Side-chain recognition between a minibinder and a HEPN domain protein

A histidine with tyrosines for neighbours marks the largely helical site on this target, a HEPN domain-containing protein from Cyanophyceae. The starting design, an 80-residue minibinder, laid two helices across it.

Target sequence: MNEYKKLLSLSLEELEIAALLLDREHYRTCLSRSYYSIYYATQALLLSQNLYASTHKGTIRLFGQHFVKTGQFSSEWAKILSDAYELRQLSDYDADFTGTFAEAKKSLEQAKAFVAEVEKLLNAQ

Starting binder: LLEIIKALIRRAGFQFGLQLRYLAMFMDRLAEDAGSISSGELRDKVEQAGSEYEDMVADFLRQLREIAEAVEALEAEEAQ

Here is the predicted structure of the unmutated complex.
């Protein structure tokens, strides 16, 4: 119980950090923190049902299996999670990748929506 | 900027520790199950553990690179 609340708290902190980075025009890092906010929220969901994975791909797979296939989240949310992961990976393979304001802003907005949806589910019985 | 860097440092450490804890739990379960699965399945799970550890290390190094970039930005601001 307490551990998944810690993960959700960290998710919210990552959103605050991402917003500060966007304002400072650090778009690559804003994208990264936006992804981590989604990732920690997803881990909070999984842990609330005693599920866990040690890898990003494992976390994405379990989210799809246990929250999307069951109808608790639409497939759009699975796409947001996987796209955020892939965008983060892209920055790893391109040393000149810095991201754009539009990409960083969109990623942050999607992360906020994702985290809000997770909070809604976790606060519901 | 410095407070952001501190947060990134703490997150990198937390994330690596969390992933390592989950991998350790995977290994404990594998040891418990080793006598009840095929040798081929056992081999696959051992290889999976190695692959997951490599992914954990790559993720940690990415976060260190982000931190290094933020520190360089801080140094540039202080030099002005």
């Amino acid at each position: 119980m307490n551990e998944y609340k810690k993960l959700l708290s960290l998710s919210l902190e990552e959103l605050e950090i991402a917003a500060l980075l966007l304002d400072r025009e650090h778009y690559r890092t804003c994208l990264s923190r936006s992804y981590y906010s989604i990732y920690y929220a997803t881990q909070a969901l999984l842990l609330s049902q005693n599920l866990y994975a040690s890898t990003h791909k494992g976390t994405i797979r379990l989210f799809g299996q246990h929250f999307v296939k069951t109808g608790q989240f639409s497939s759009e949310w699975a796409k947001i999670l996987s796209d955020a992961y892939e965008l983060r990976q892209l920055s790893d393979y391109d040393a000149d990748f810095t991201g754009t304001f539009a990409e960083a802003k969109k990623s942050l907005e999607q992360a906020k929506a994702f985290v809000a949806e997770v909070e809604k589910l976790l606060n519901a019985q | 900027l410095l407070e952001i860097i501190k947060a990134l440092i703490r997150r990198a450490g937390f994330q690596f520790g969390l992933q390592l804890r989950y991998l350790a739990m995977f290994m404990d379960r594998l040891a418990e199950d080793a006598g009840s699965i095929s040798s081929g399945e056992l081999r696959d799970k051992v290889e999976q553990a190695g692959s997951e550890y490599e992914d954990m290390v790559a993720d940690f190094l990415r976060q260190l690179r982000e931190i290094a970039e933020a520190v360089e930005a801080l140094e540039a601001e202080e030099a002005q």

All structures and binding outcomes here were computed, and none was measured. Each variant was made from the best design so far, called the parent sequence, and compared with it.

1. The first edit was Y to Q at position 22, where the binder's first helix rested a tyrosine against target loop residues Y52, A53 and S54. Predicted binding was reduced. The variant could not be placed reliably, so the loss of the ring's packing is only a plausible cause.

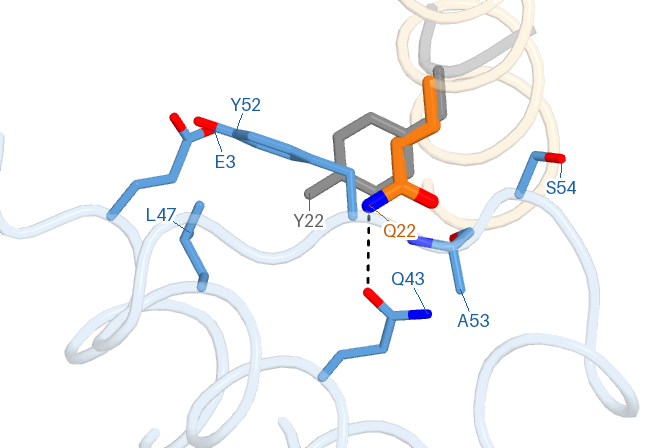
Y to Q at position 22, with the old side chain gray, the new one orange and target residues, including Y52, A53 and S54, blue. These views use one predicted model apiece and draw its polar contacts as dashes; only those that persist from model to model count as bonds in the text.

2. The same loop-facing tyrosine was edited from Y to V at position 22. This variant was expected to be a weaker binder. Its placement was also uncertain, but valine, although hydrophobic, may be too short to cover the loop.

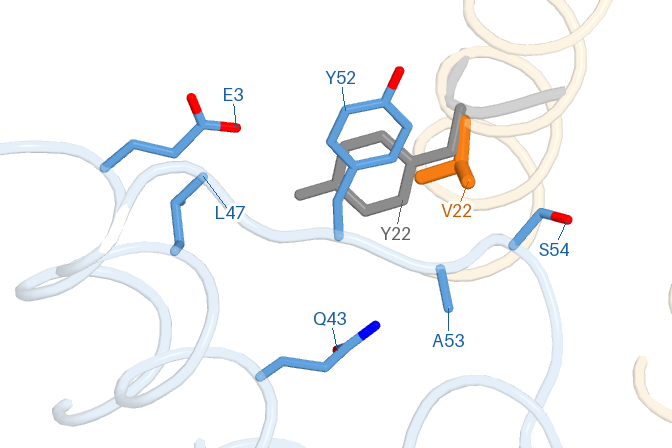
Y to V at position 22, laid onto the parent's pose near target Y52, A53 and S54.

3. R to F at position 11 replaced a first-helix arginine that formed salt bridges with target E13 and E14 and touched Y40. Predicted binding improved, and the edit was kept. The phenylalanine lay against target L10, E13, E14, I17 and R33, while binder R10 took up a salt bridge with E13. Charged side chains have hydrocarbon stems, and covering these with a ring probably outweighed the lost ion pairs.

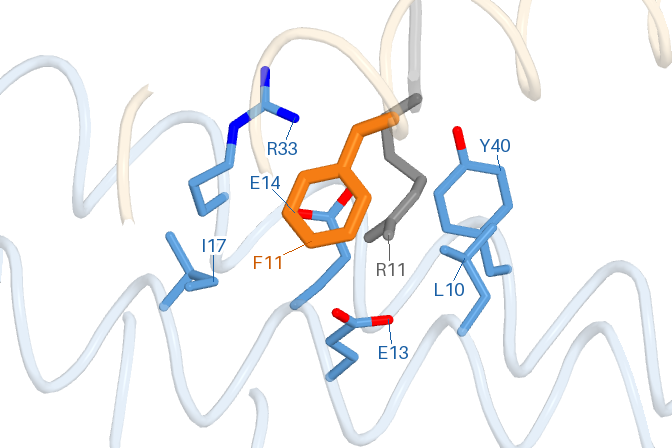
R to F at position 11, among target L10, E13, E14, I17 and R33.

4. F to H at position 11 changed that new ring, together with R to S at position 62 in the second helix. The arginine had paired with target D92 but lay near the positive target residues R33 and R88. Predicted binding improved greatly, and both edits entered the parent sequence. Binder H11 hydrogen-bonded to target E13 and E14, and through its backbone to Y40. Target D92 took a hydrogen bond from binder S62 and a salt bridge from binder R65. A polar ring and relief of charge repulsion may both have helped, but their shares could not be separated.

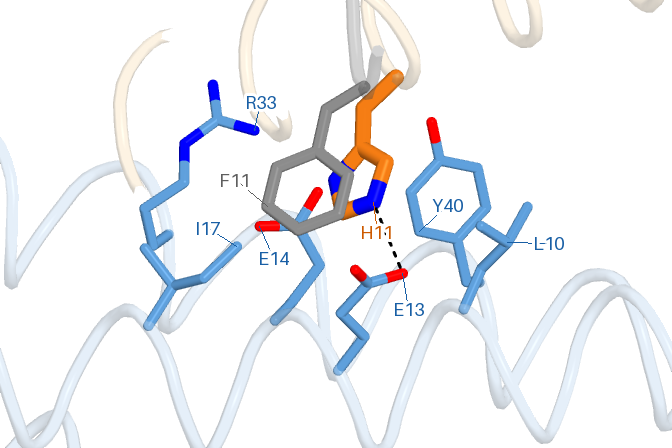
F to H at position 11, beside target E13, E14 and Y40.

5. Y to Q at position 22 was repeated in the new parent sequence, whose tyrosine still covered target Y52, A53 and S54. A much weaker binder was expected. The glutamine hydrogen-bonded to target Q43 but kept only S54 of the loop contacts, apparently a poor exchange for a broad aromatic surface.

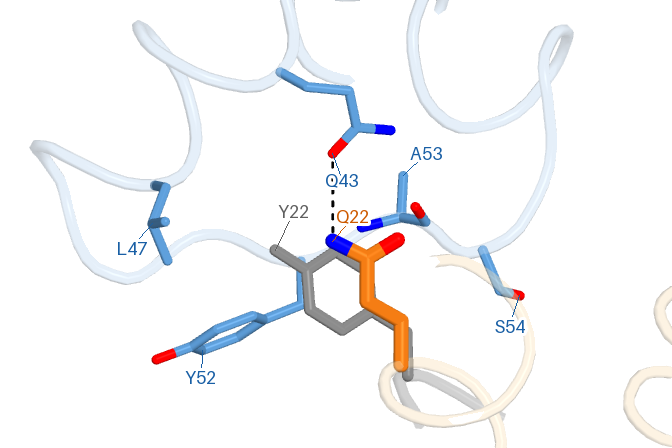
Y to Q at position 22, near target Q43, Y52, A53 and S54.

6. R to P at position 21 replaced a first-helix arginine that formed a salt bridge with target E3. Predicted binding was sharply reduced. Proline found no lasting partner, and binder H11, Q15 and R65 lost contacts, although Q15 gained a hydrogen bond to target Y40. Lacking a backbone amide hydrogen, proline probably disturbed the helix as well as removing the ion pair.

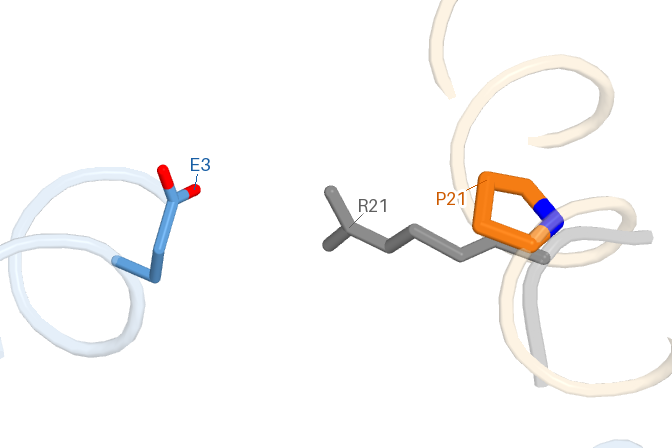
R to P at position 21, with target E3.

7. M to I at position 56 altered a second-helix residue that only grazed target S54. The variant was expected to be a stronger binder and became the parent sequence. Isoleucine made equally little contact, although binder Q19 now settled against S54. The contacts do not clearly explain the gain.

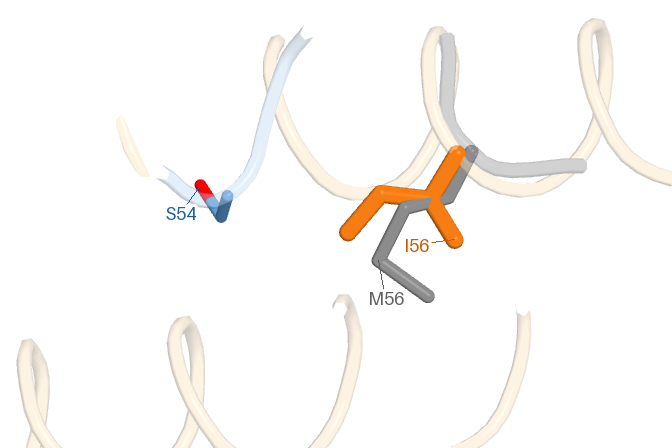
M to I at position 56, with target S54.

8. D to H at position 59 replaced a second-helix aspartate that hydrogen-bonded to target Y36 and H56, the histidine among the tyrosines, and formed a salt bridge with R88. Predicted binding was greatly reduced. The new ring touched target H56 but made none of those polar bonds, suggesting that this cluster of donors needs a compact, negatively charged acceptor.

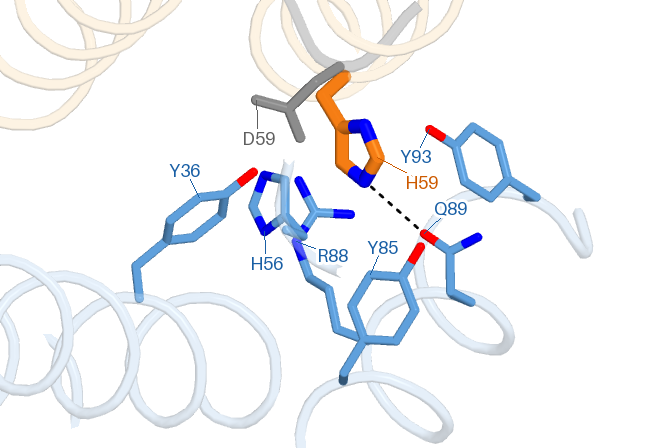
D to H at position 59, among target Y36, H56 and R88.

9. H to K at position 11 came with F to Y at position 14, a helical turn away. The histidine had bonded to target E13 and E14, and the phenylalanine had nestled against target K6, L7, L10 and Y40. The pair reduced predicted binding. Lysine formed salt bridges with the glutamates, but neither new residue contacted Y40. This variant alone could not show which edit was responsible.

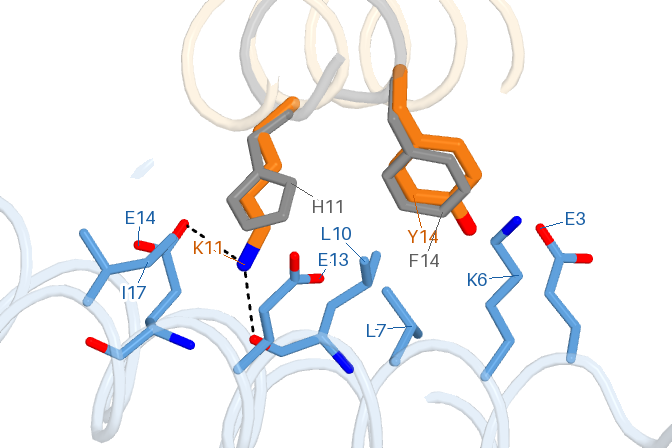
H to K at position 11 and F to Y at position 14, near target K6, L7, L10, E13 and E14.

10. Q to I at position 19 was combined with R to N at position 21. The glutamine had hydrogen-bonded to the backbone of target S54, and the arginine had paired with target E3. The result was expected to be a weaker binder. Isoleucine touched S54 without bonding to it, and asparagine had no consistent partner. Either lost polar link could account for the decline.

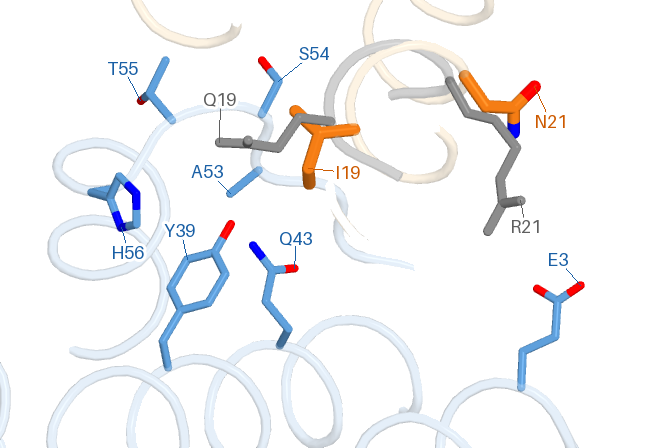
Q to I at position 19 and R to N at position 21, with target residues including E3 and S54.

11. F to Y at position 14 was then made alone, adding a hydroxyl to the ring that met target K6, L7, L10 and Y40. Predicted binding was essentially unchanged, and the parent sequence kept phenylalanine. Tyrosine gave up Y40 for a hydrogen bond to target E3, seemingly an even trade. This pointed to the lysine as the liability in variant 9.

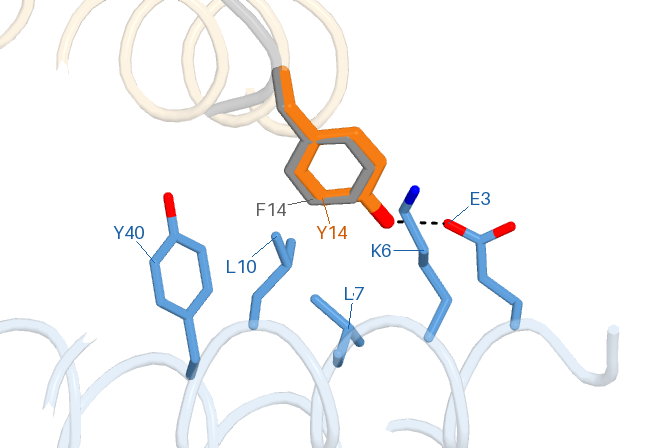
F to Y at position 14, among target E3, K6, L7, L10 and Y40.

12. F to A at position 14 cut the side chain on that same patch down to a methyl group. Predicted binding was reduced. Alanine made no persistent contact, probably leaving target L7 and L10 less well buried than either aromatic ring had.

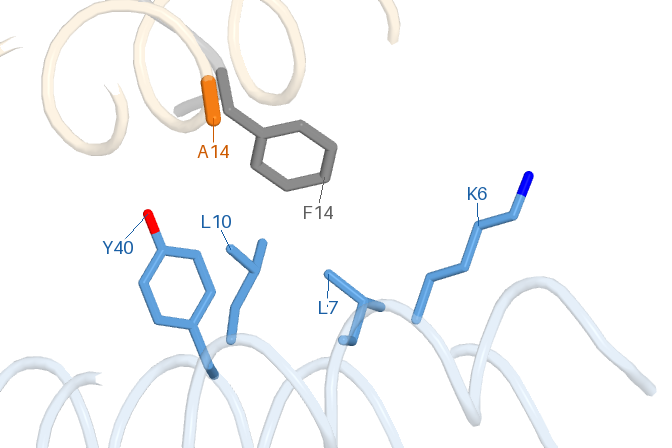
F to A at position 14, beside target K6, L7, L10 and Y40.

13. Y to F at position 22, on the target's Y52 loop, accompanied Q to V at position 63, whose second-helix glutamine hydrogen-bonded to target R33 and leaned on Y36. This variant was expected to be a far weaker binder. Phenylalanine kept the loop contacts and added target L47, while valine kept Y36 but lost the bond to R33. That bond may have mattered, but so may the tyrosine hydroxyl, since neither edit was tested alone.

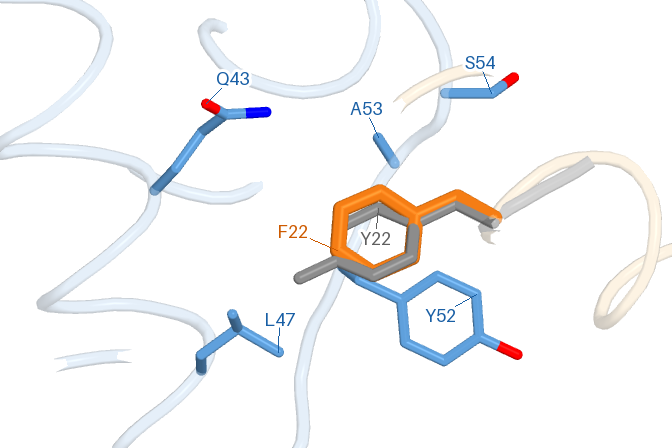
Y to F at position 22, near target L47, Y52, A53 and S54.

14. L to H at position 18 changed a first-helix leucine that just brushed target L7. Predicted binding was reduced. Histidine pressed against L7 and hydrogen-bonded to target Q43, but binder H11 lost its backbone bond to target Y40. That loss, or the cost of partly burying a polar ring, may have outweighed the new contacts.

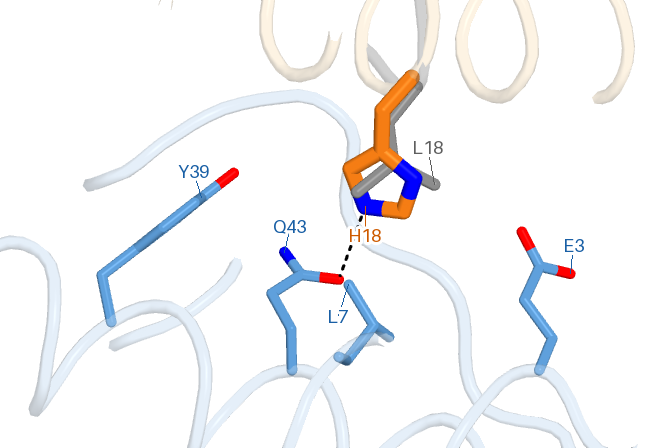
L to H at position 18, near target L7 and Q43.

15. Q to N at position 15 shortened a first-helix amide that lay against target Y36 and Y39 and hydrogen-bonded to H56. Predicted binding improved, and the edit was carried forward. Asparagine both touched and hydrogen-bonded to Y39, and binder Q19 moved its hydrogen bond from the target S54 backbone to Y39. The shorter amide probably allowed a better polar fit around this tyrosine.

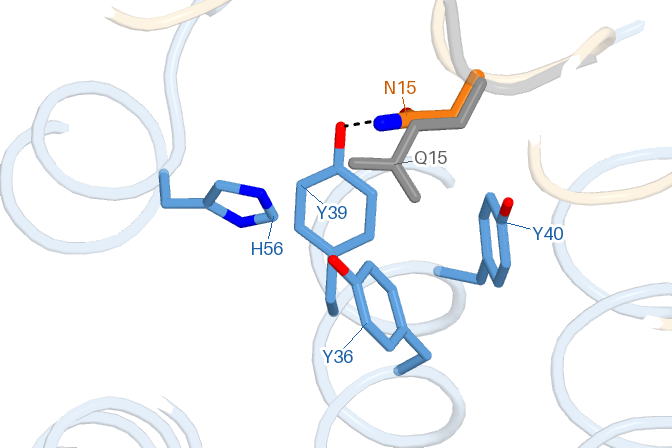
Q to N at position 15, among target Y36, Y39, Y40 and H56.

16. H to K at position 11, now alone, replaced the ring that touched target L10 and hydrogen-bonded to E13 and E14. A weaker binder was expected. Lysine formed salt bridges with the glutamates, but the backbone bond to target Y40 disappeared. As with the original arginine, a long, flexible cation seemed to suit this spot less well than a ring, despite the complementary charge.

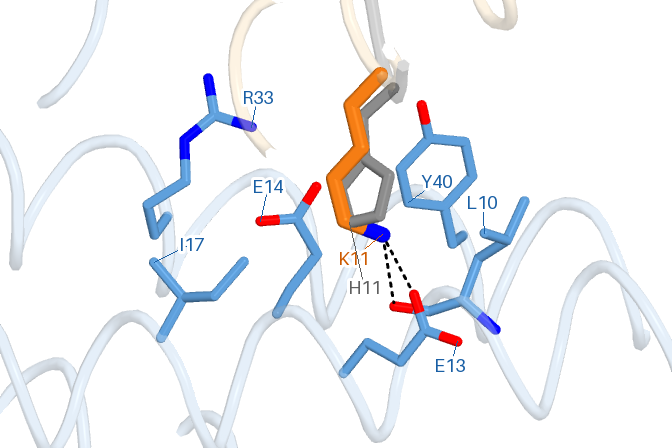
H to K at position 11, beside target L10, E13, E14 and Y40.

The best design was variant 15, which differed from the start in carrying H11, N15, I56 and S62. Its interface was modelled with confidence, and it was expected to be a much stronger binder than the starting design.

Final binder: LLEIIKALIRHAGFNFGLQLRYLAMFMDRLAEDAGSISSGELRDKVEQAGSEYEDIVADFLSQLREIAEAVEALEAEEAQ

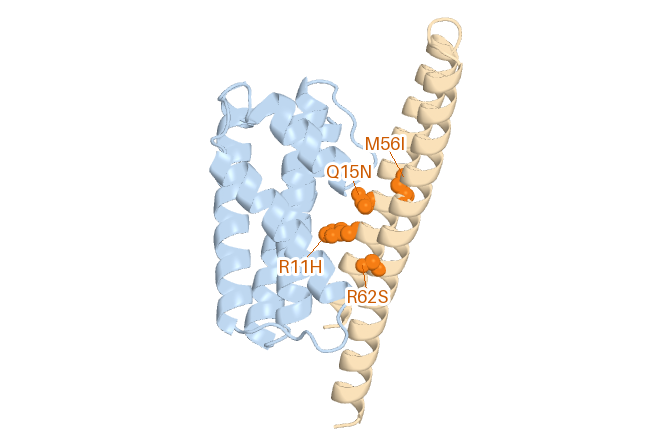
The final complex, with the target pale blue, the binder pale orange and the side chains that differ from the start as orange spheres.

Along the binder's first helix, the predictions favored rings: histidine at position 11 against target E13 and E14, phenylalanine or tyrosine at 14 over target L7 and L10, and tyrosine at 22 on the target's Y52 loop. They also favored asparagine at 15 beside target Y39 and leucine over histidine at 18. Less direct evidence supported keeping binder Q19 and R21.

On the second helix, they favored aspartate at 59 facing target Y36, H56 and R88, and isoleucine at 56 for unclear reasons. A small neutral serine at 62 and a hydrogen-bonding glutamine at 63 were supported only by paired edits. The predictions argued against long cations at 11, alanine at 14, proline at 21, nonaromatic residues at 22 and loss of the carboxylate at 59.